Side-chain replacements in a nanobody against a bacterial DndE family protein

Target sequence: MNYLPNEIVLSVKTTHKFSYIKQKVGITPNIMARIAILKALELDLKPSNLETPESLNQKIPRDIAFGDYSDIFNFGIKEYIDNHSYTGDITELITNLIETGSYKIGNFKKYQDLETSL

Starting nanobody (VHH): EVQLVESGGGLVQAGDSLRLSCTASGRTFRFSLVAWFRQAPGKEREFVSVIPSFAGYTDYADSVRGRFSISADSAKNTVYLQMNSLKPEDTAVYYCAVIDLFLYILRGGKPKWSHWGQGTQVTVSS

Predicted starting complex, target first:
Amino acid sequence: MNYLPNEIVLSVKTTHKFSYIKQKVGITPNIMARIAILKALELDLKPSNLETPESLNQKIPRDIAFGDYSDIFNFGIKEYIDNHSYTGDITELITNLIETGSYKIGNFKKYQDLETSL
Amino acid sequence: EVQLVESGGGLVQAGDSLRLSCTASGRTFRFSLVAWFRQAPGKEREFVSVIPSFAGYTDYADSVRGRFSISADSAKNTVYLQMNSLKPEDTAVYYCAVIDLFLYILRGGKPKWSHWGQGTQVTVSS
Repeated sequence: MNYLPNEIVLSVKTTHKFSYIKQKVGITPNIMARIAILKALELDLKPSNLETPESLNQKIPRDIAFGDYSDIFNFGIKEYIDNHSYTGDITELITNLIETGSYKIGNFKKYQDLETSL
Repeated sequence: EVQLVESGGGLVQAGDSLRLSCTASGRTFRFSLVAWFRQAPGKEREFVSVIPSFAGYTDYADSVRGRFSISADSAKNTVYLQMNSLKPEDTAVYYCAVIDLFLYILRGGKPKWSHWGQGTQVTVSS
């Protein structure tokens, strides 16, 4: 069963943060969204404790967002949904996971700093 | 620093089964990509199987598909390789390897396996 929506949506704050990282280290927002989702899944917070955006901005189509890793993220999202009995909108869930994970990602000036932080 | 220890190897006859274990110390396997490789004498190390530790998705080399099964027990920080219907050509030293899933994703999915175990010998006699 496919739990990944047709697109993911970034908040204004996250869009700006990922644009800064792209400018400084060359890593695109779709890759940073993947990292943010993994950070949030690692935290394993209840849905009610996830950060929610004040306003939404960038939309990224599913194929660009997840690339060749859709199976990994599909299983990860499925496990989160099952473990927390989540029944809400999945696009909103992924936005909130990204927002939550982005708070764990610094404003790196060098690629090596990004790898070291992980 | 993570250390990987393989165990469960031995001498068996064709058709037998073995279960290999790979246990990590220092760091958990959660949010890691863990793989088994093997190396027969005089040959290059070859991929056997892989599991992302936080999801049930798995993959296998064609030569072992249907006979080998990989699984994880995150509570024990251990990954298993169940090897059924063993053949003499399965004879090799079996190694586990790990890479952080974050680095795997960041580097475009070409894993540079960061840590390797010492290996465990599997010998299958006819």

The site was mostly helical. On the target, Ile35, Leu38, Ile72 and loop residues Tyr69 and Leu118 offered nonpolar surface, interspersed with charges such as Lys39, Glu42 and Glu115. The nanobody's CDR1 lay near Leu41 and Glu42, CDR2 near Ile72, and CDR3 stretched from Tyr69 to the target's C-terminus. Numbering is sequential along each chain, rather than following an antibody scheme. All structures and binding changes here were computed, not measured.

1. F31H weakened predicted binding. In CDR1, Phe31 had rested against the target's Leu38, Leu41 and Glu42. Histidine formed a hydrogen bond to Glu42 but lost both leucines, so the polar bond apparently did not repay the lost hydrophobic contact.

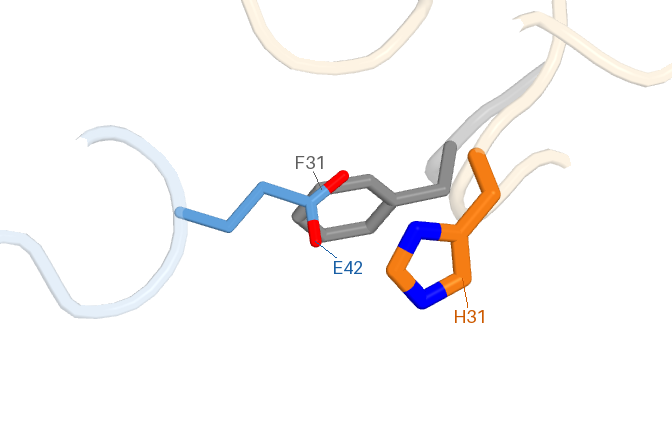
F31H beside target Glu42, with the old binder laid onto the new pose; in the close-ups, old side chains are gray, new ones orange and target residues blue. In every panel, a dashed line is a polar contact in that particular model; the discussion ignores those that don't recur across predictions.

2. L101V/G108E/G109I came out far behind the starting design in the prediction, and the nanobody could not be placed reliably. In CDR3, Leu101 had contacted target Leu38 and Ile72, while both glycines hydrogen-bonded to target Tyr69 through their backbone. Adding side chains may have distorted that stretch, though the shorter valine could also have contributed.

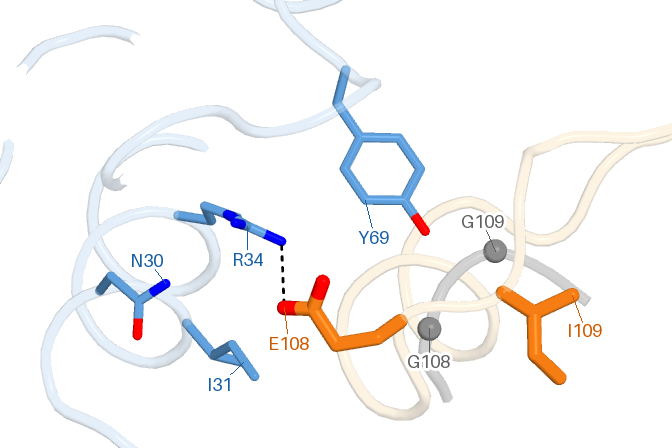
G108E and G109I with target Asn30, Ile31, Arg34 and Tyr69.

3. With L103I/Y104H/I105Y, predicted affinity fell sharply and the binding position became uncertain. Leu103 had leaned on the target's Glu115, Tyr104 on Tyr69, and Ile105 on Arg34, Ile35 and Tyr69. A tyrosine might have been too bulky for Ile105's space, but the three effects could not be separated.

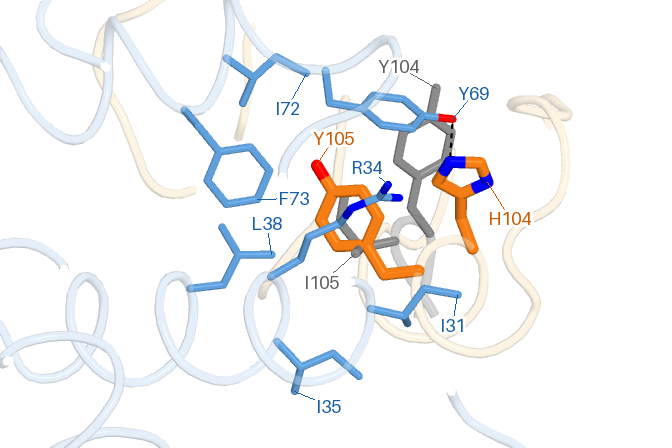
I105Y and Y104H with target residues including Arg34, Ile35 and Tyr69.

4. F54L/Y57I/F102D strengthened predicted binding. In CDR3, Asp102 gave up phenylalanine's contacts with target Leu38 and Glu42, kept Ile35 and Leu118, and formed a salt bridge with Lys39. In CDR2, Leu54 retained only target Ile72, and Ile57 only Asp71. Elsewhere, the binder's Ala55 reached Ile72, Leu103 reached Leu118 and Ile105 reached Phe73, while Phe31 left Leu38 and Ile105 left Ile35. Pairing the lysine with an acid was a plausible source of the gain, although no replacement was isolated. All three were carried forward in the best design so far.

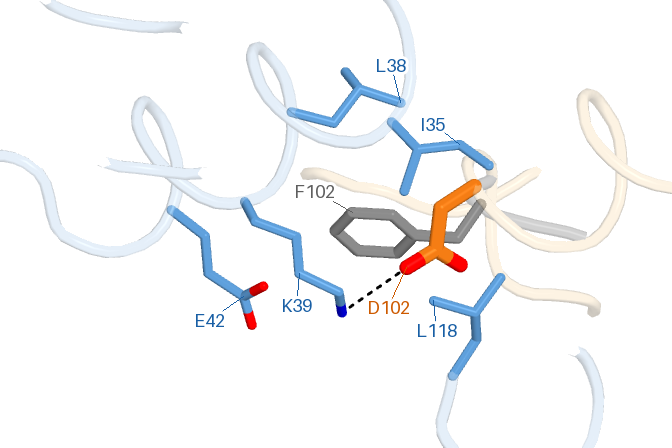
F102D with target Ile35, Leu38, Lys39, Glu42 and Leu118.

5. Predicted binding was much weaker with L54Y/I57A/D102E, and the nanobody shifted. Glu102 still paired with target Lys39 but lost Leu118, and neither new CDR2 residue held a steady contact. The binder's Ala55 also left Ile72, and Leu106 left Glu115 and Leu118. The salt bridge alone was evidently not enough to hold the arrangement together.

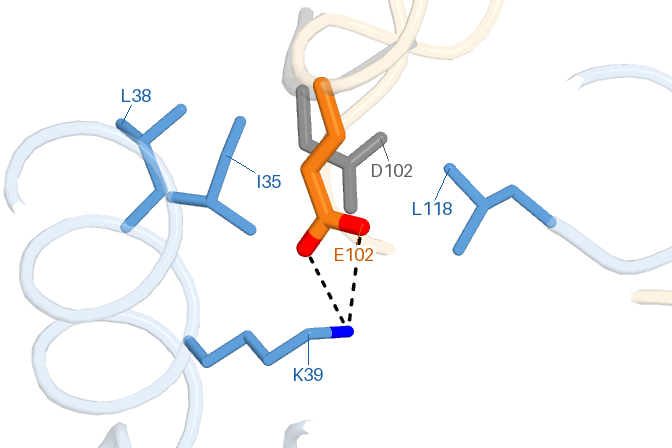
D102E with target Ile35, Leu38, Lys39 and Leu118.

6. R30Y/F31Y/R107K had a strongly negative predicted effect, yielding no dependable model of the complex. The binder's Arg30 and Arg107 had formed salt bridges with target Glu79 and Glu115, respectively, and Phe31 had lain against Leu41 and Glu42. Tyr30 removed a positive charge, whereas the other replacements were conservative, but any of them could have mattered.

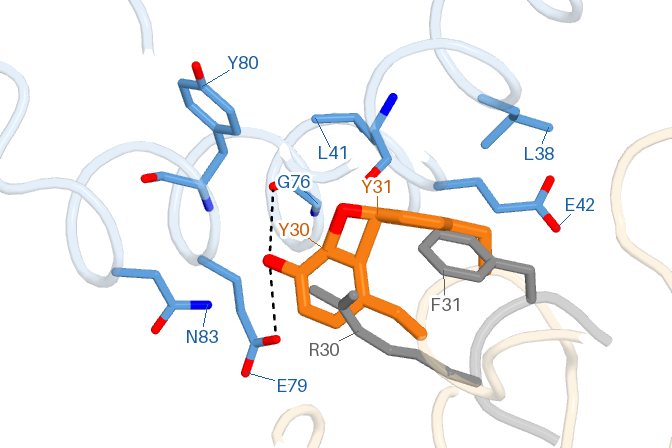
F31Y and R30Y with target residues including Leu41, Glu42 and Glu79.

7. P52V/L103D/Y104D was predicted to weaken binding greatly, with no clear placement on the target. Pro52 had touched target Ile72, Leu103 had met Glu115 and Leu118, and Tyr104 had met Tyr69. The aspartates stripped nonpolar surface from CDR3 and may have brought a repelling charge near Glu115, though the valine's share was unknown.

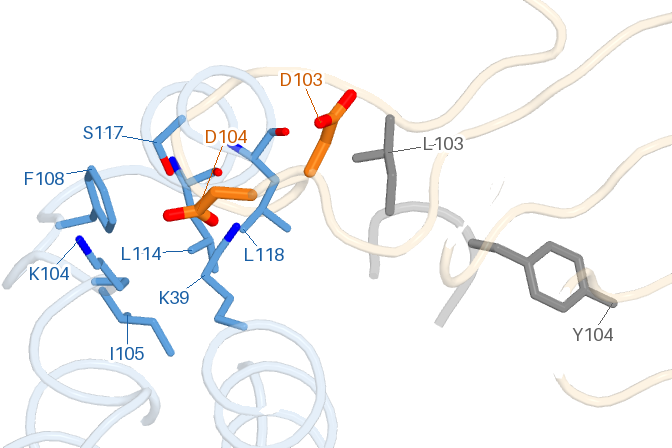
L103D and Y104D laid onto the earlier design's pose, with target residues including Lys39, Leu114 and Leu118.

8. S53P lowered predicted affinity steeply. Ser53 in CDR2 had made no lasting target contact, and proline merely grazed target Ile72. The nanobody moved, losing Arg30's salt bridge to Glu79, Ala55's contact with Ile72 and Leu103's with Leu118. Proline restricts the backbone and lacks an amide hydrogen, so it probably reshaped the loop.

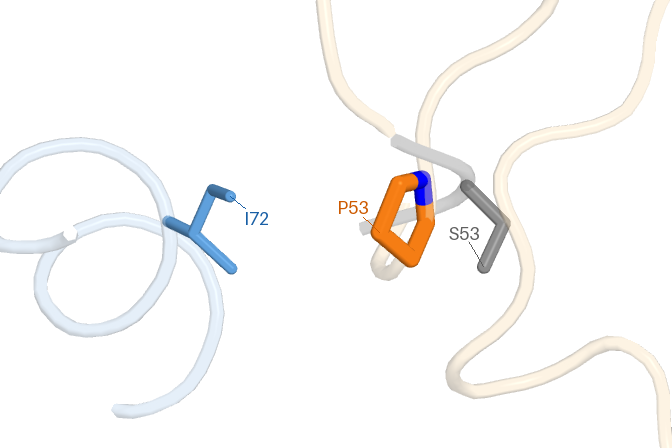
S53P beside target Ile72.

9. Y104A came out behind in the prediction. Tyr104 had lain against the target's Tyr69, which alanine could scarcely reach. The binder's Leu101 picked up a contact with Tyr69, but this seemingly did not substitute for a broad aromatic ring.

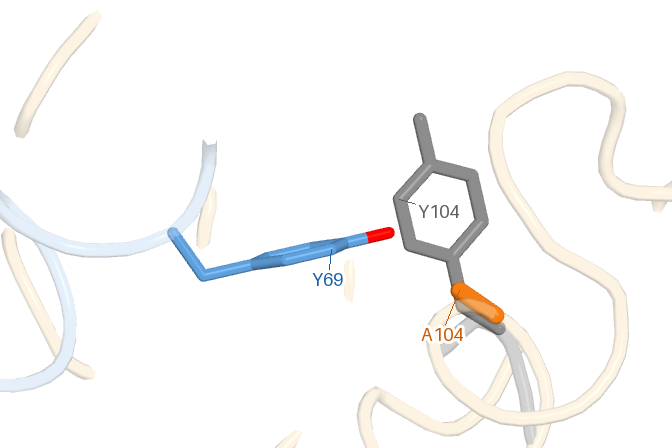
Y104A beside target Tyr69.

10. For F31I/L54A/I57L, predicted binding was far weaker. Ile31 lost the target's Leu41 and Glu42, Ala54 traded Ile72 for a faint touch on Asp71, and Leu57 no longer held Asp71. The binder also lost Arg30's bridge to Glu79, Ala55's contact with Phe75 and Leu106's with Leu118. All three positions stayed nonpolar, suggesting that size and shape mattered too.

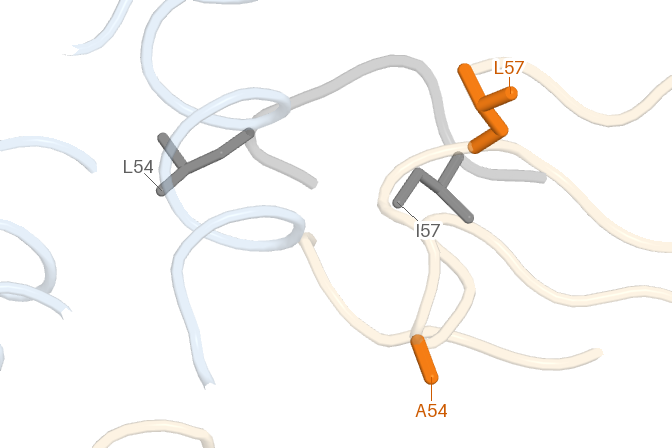
L54A and I57L, with the old binder laid onto the new pose and no target residue close enough to draw.

11. P52T raised predicted affinity. Threonine touched target Ile72 just as proline had, and the binder's Leu54 actually lost its contact with that residue, so the contacts did not explain the gain. Releasing proline's backbone constraint may have let CDR2 settle more comfortably. Thr52 joined the earlier replacements in the best design so far.

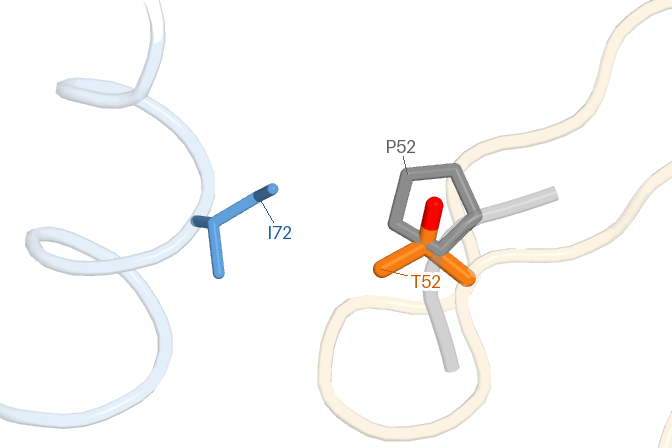
P52T beside target Ile72.

12. The predicted effect of R107E was strongly negative. Arg107's salt bridge with target Glu115 disappeared, and the new glutamate only brushed Tyr111. The nanobody shifted, with Leu103 losing Glu115 and Leu106 losing Tyr111. Turning an attractive charge pair into a repulsive one was the likely cause.

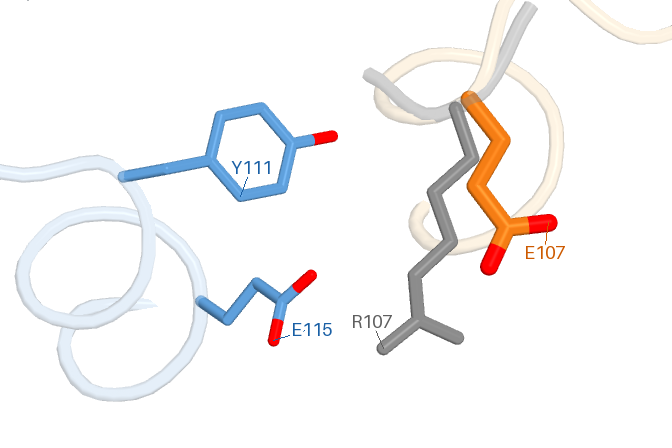
R107E with target Tyr111 and Glu115.

13. L103R/R107E/P111A weakened predicted binding relative to the best design so far. Glu107 again had no bridge to target Glu115, Arg103 kept only Leu118, and binder position 111 made no steady contact either way. The binder's Ile105 gained Ile35, but Asp102 lost Leu118, and Leu106 lost Ile35 and Tyr111. The drop was smaller than with R107E alone, perhaps because Arg103 restored some local positive charge, although it formed no salt bridge.

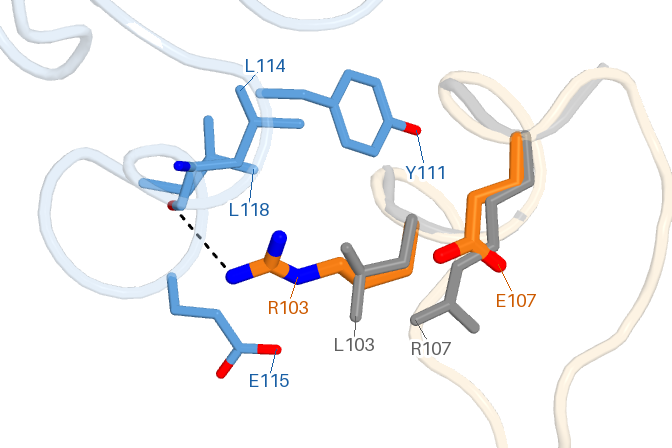
L103R and R107E with target Tyr111, Leu114, Glu115 and Leu118.

14. G108V came out far behind in the prediction, leaving the nanobody without a trustworthy position. Gly108 had made only a glancing contact with target Tyr69, so lost contact hardly accounted for this. Glycine can adopt backbone angles that branched valine cannot, and CDR3 probably needed that freedom, which would also fit variant 2.

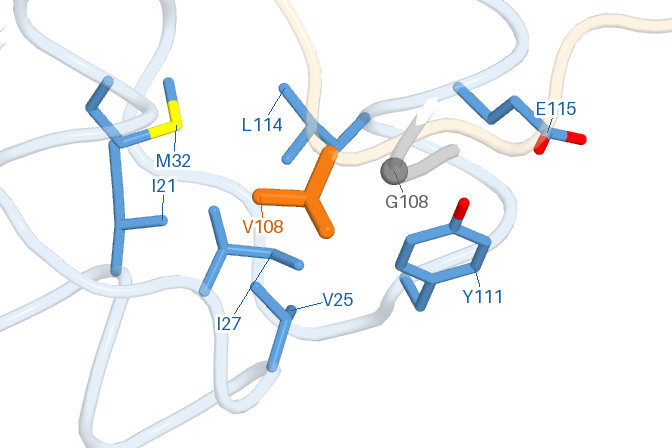
G108V laid onto the earlier design's pose, with target residues including Ile27, Tyr111, Leu114 and Glu115.

15. Predicted affinity fell with R27M/A55S/R107N. Met27 in CDR1 lost arginine's faint contact with target Leu118, while Ser55 kept Ile72 and Phe75. Neutral Asn107 gave up the Glu115 salt bridge and only skimmed Leu114. The binder's Leu54 gained Gly76 and Ile105 gained Ile35, but Asp102 left Leu118, and Leu103 and Leu106 left Glu115. The missing bridge was the likeliest explanation, though it was not isolated here.

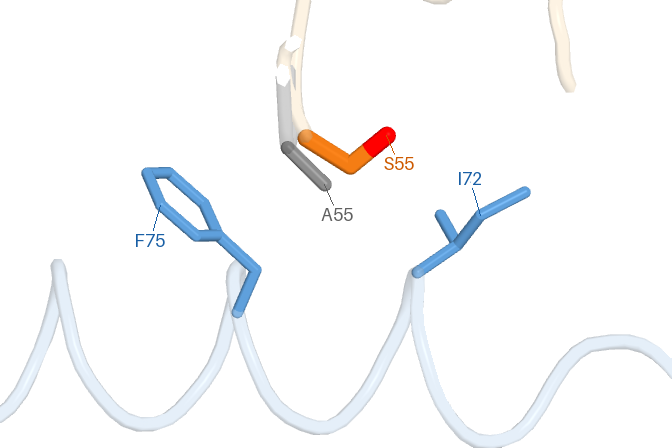
A55S with target Ile72 and Phe75.

16. D102Y was predicted to weaken binding. Tyrosine lay against the target's Ile35, Leu38, Lys39 and Leu118, and hydrogen-bonded to Glu42 and the Leu38 backbone. The binder's Ile57 also regained Asp71. However, the Lys39 salt bridge was gone, and Leu106 lost Ile35 and Leu118. A compact acid apparently suited this spot better than a large ring, which may have displaced Leu106.

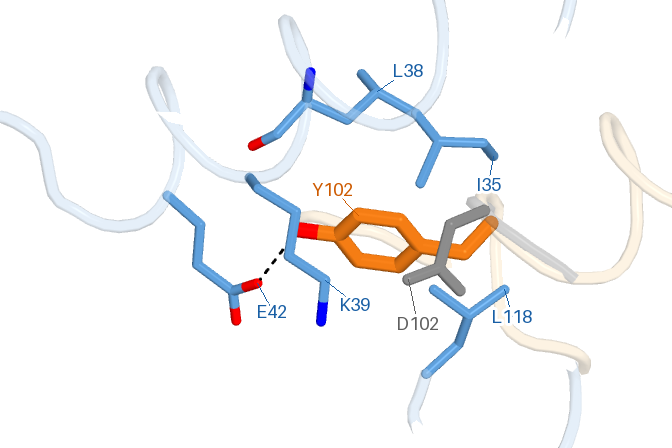
D102Y with target Ile35, Leu38, Lys39, Glu42 and Leu118.

17. F31V/Y104T/L106R made predicted binding much weaker, and no convincing complex emerged. Leu106 had nestled among the target's Ile27, Ile35, Tyr111, Leu114, Glu115 and Leu118, a largely hydrophobic pocket that would be expected to disfavor arginine. The variant also removed the rings that met target Leu41 and Tyr69, so Arg106 could not be singled out.

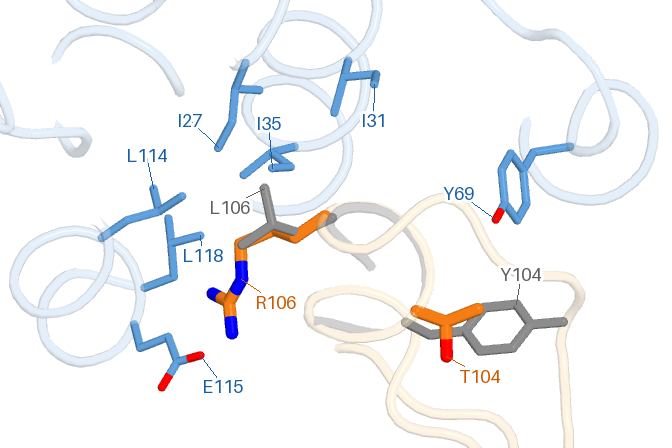
L106R and Y104T with target residues including Ile27, Ile35, Tyr69, Leu114 and Leu118.

18. With F31N, predicted affinity dropped a long way. Asparagine hydrogen-bonded to the backbone of target Leu38 but abandoned Leu41 and Glu42, and the neighboring Arg30 lost its bridge to Glu79. As with histidine, a hydrogen bond seemed a poor trade for phenylalanine's nonpolar ring.

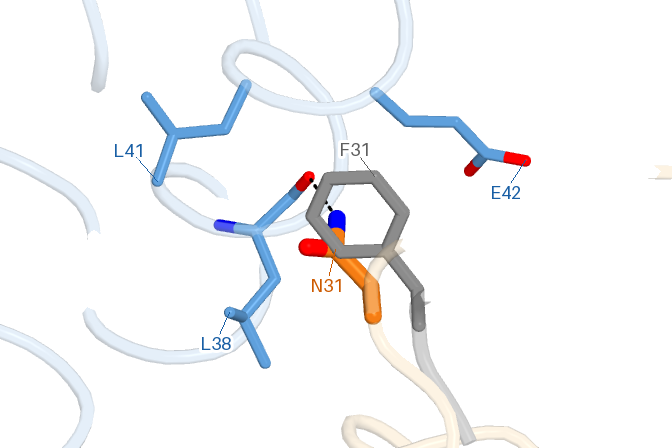
F31N with target Leu38, Leu41 and Glu42.

The best design overall was variant 11, carrying P52T/F54L/Y57I/F102D. Its predicted binding was far stronger than that of the starting nanobody, and its interface was modelled with confidence.

Final sequence: EVQLVESGGGLVQAGDSLRLSCTASGRTFRFSLVAWFRQAPGKEREFVSVITSLAGITDYADSVRGRFSISADSAKNTVYLQMNSLKPEDTAVYYCAVIDLDLYILRGGKPKWSHWGQGTQVTVSS

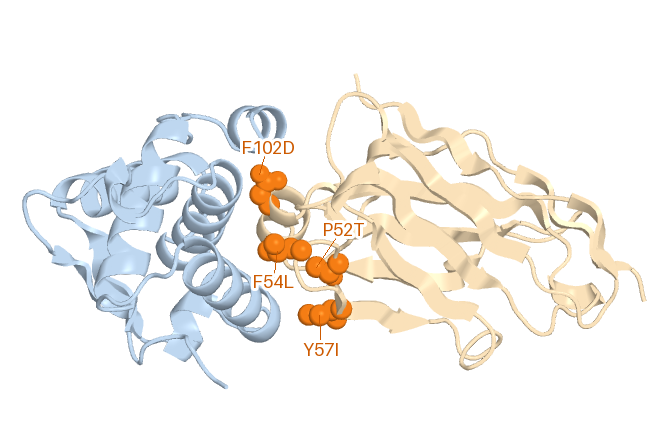
The whole final complex, with the target pale blue, the binder pale orange and side chains that differ from the start as orange spheres.

Against this target, the predictions favored a hydrophobic CDR3 flanked by matching charges. Leu106 filled the pocket around target Ile27, Ile35 and Leu114, supported by Leu101, Leu103 and Ile105, although these were only changed in combinations. Single replacements gave clearer support for an aromatic ring at binder position 104 against target Tyr69, a short acid at 102 facing Lys39, and arginine at 107 facing Glu115. Outside CDR3, the predictions favored Phe31 against target Leu41 and Glu42, and threonine over proline at 52 beside Ile72. The binder's Arg30 paired with target Glu79, and small Ala55 sat against Ile72 and Phe75.

The predictions disfavored polar replacements for Phe31, trimming Tyr104, an acid at 107, and tyrosine in place of Asp102, even where a replacement added hydrogen bonds. They also disfavored proline at 53 and valine at 108, probably because those positions shaped the loops. Keeping Ser53 and Gly108, along with Gly109 and its backbone bond to target Tyr69, was the safer predicted choice.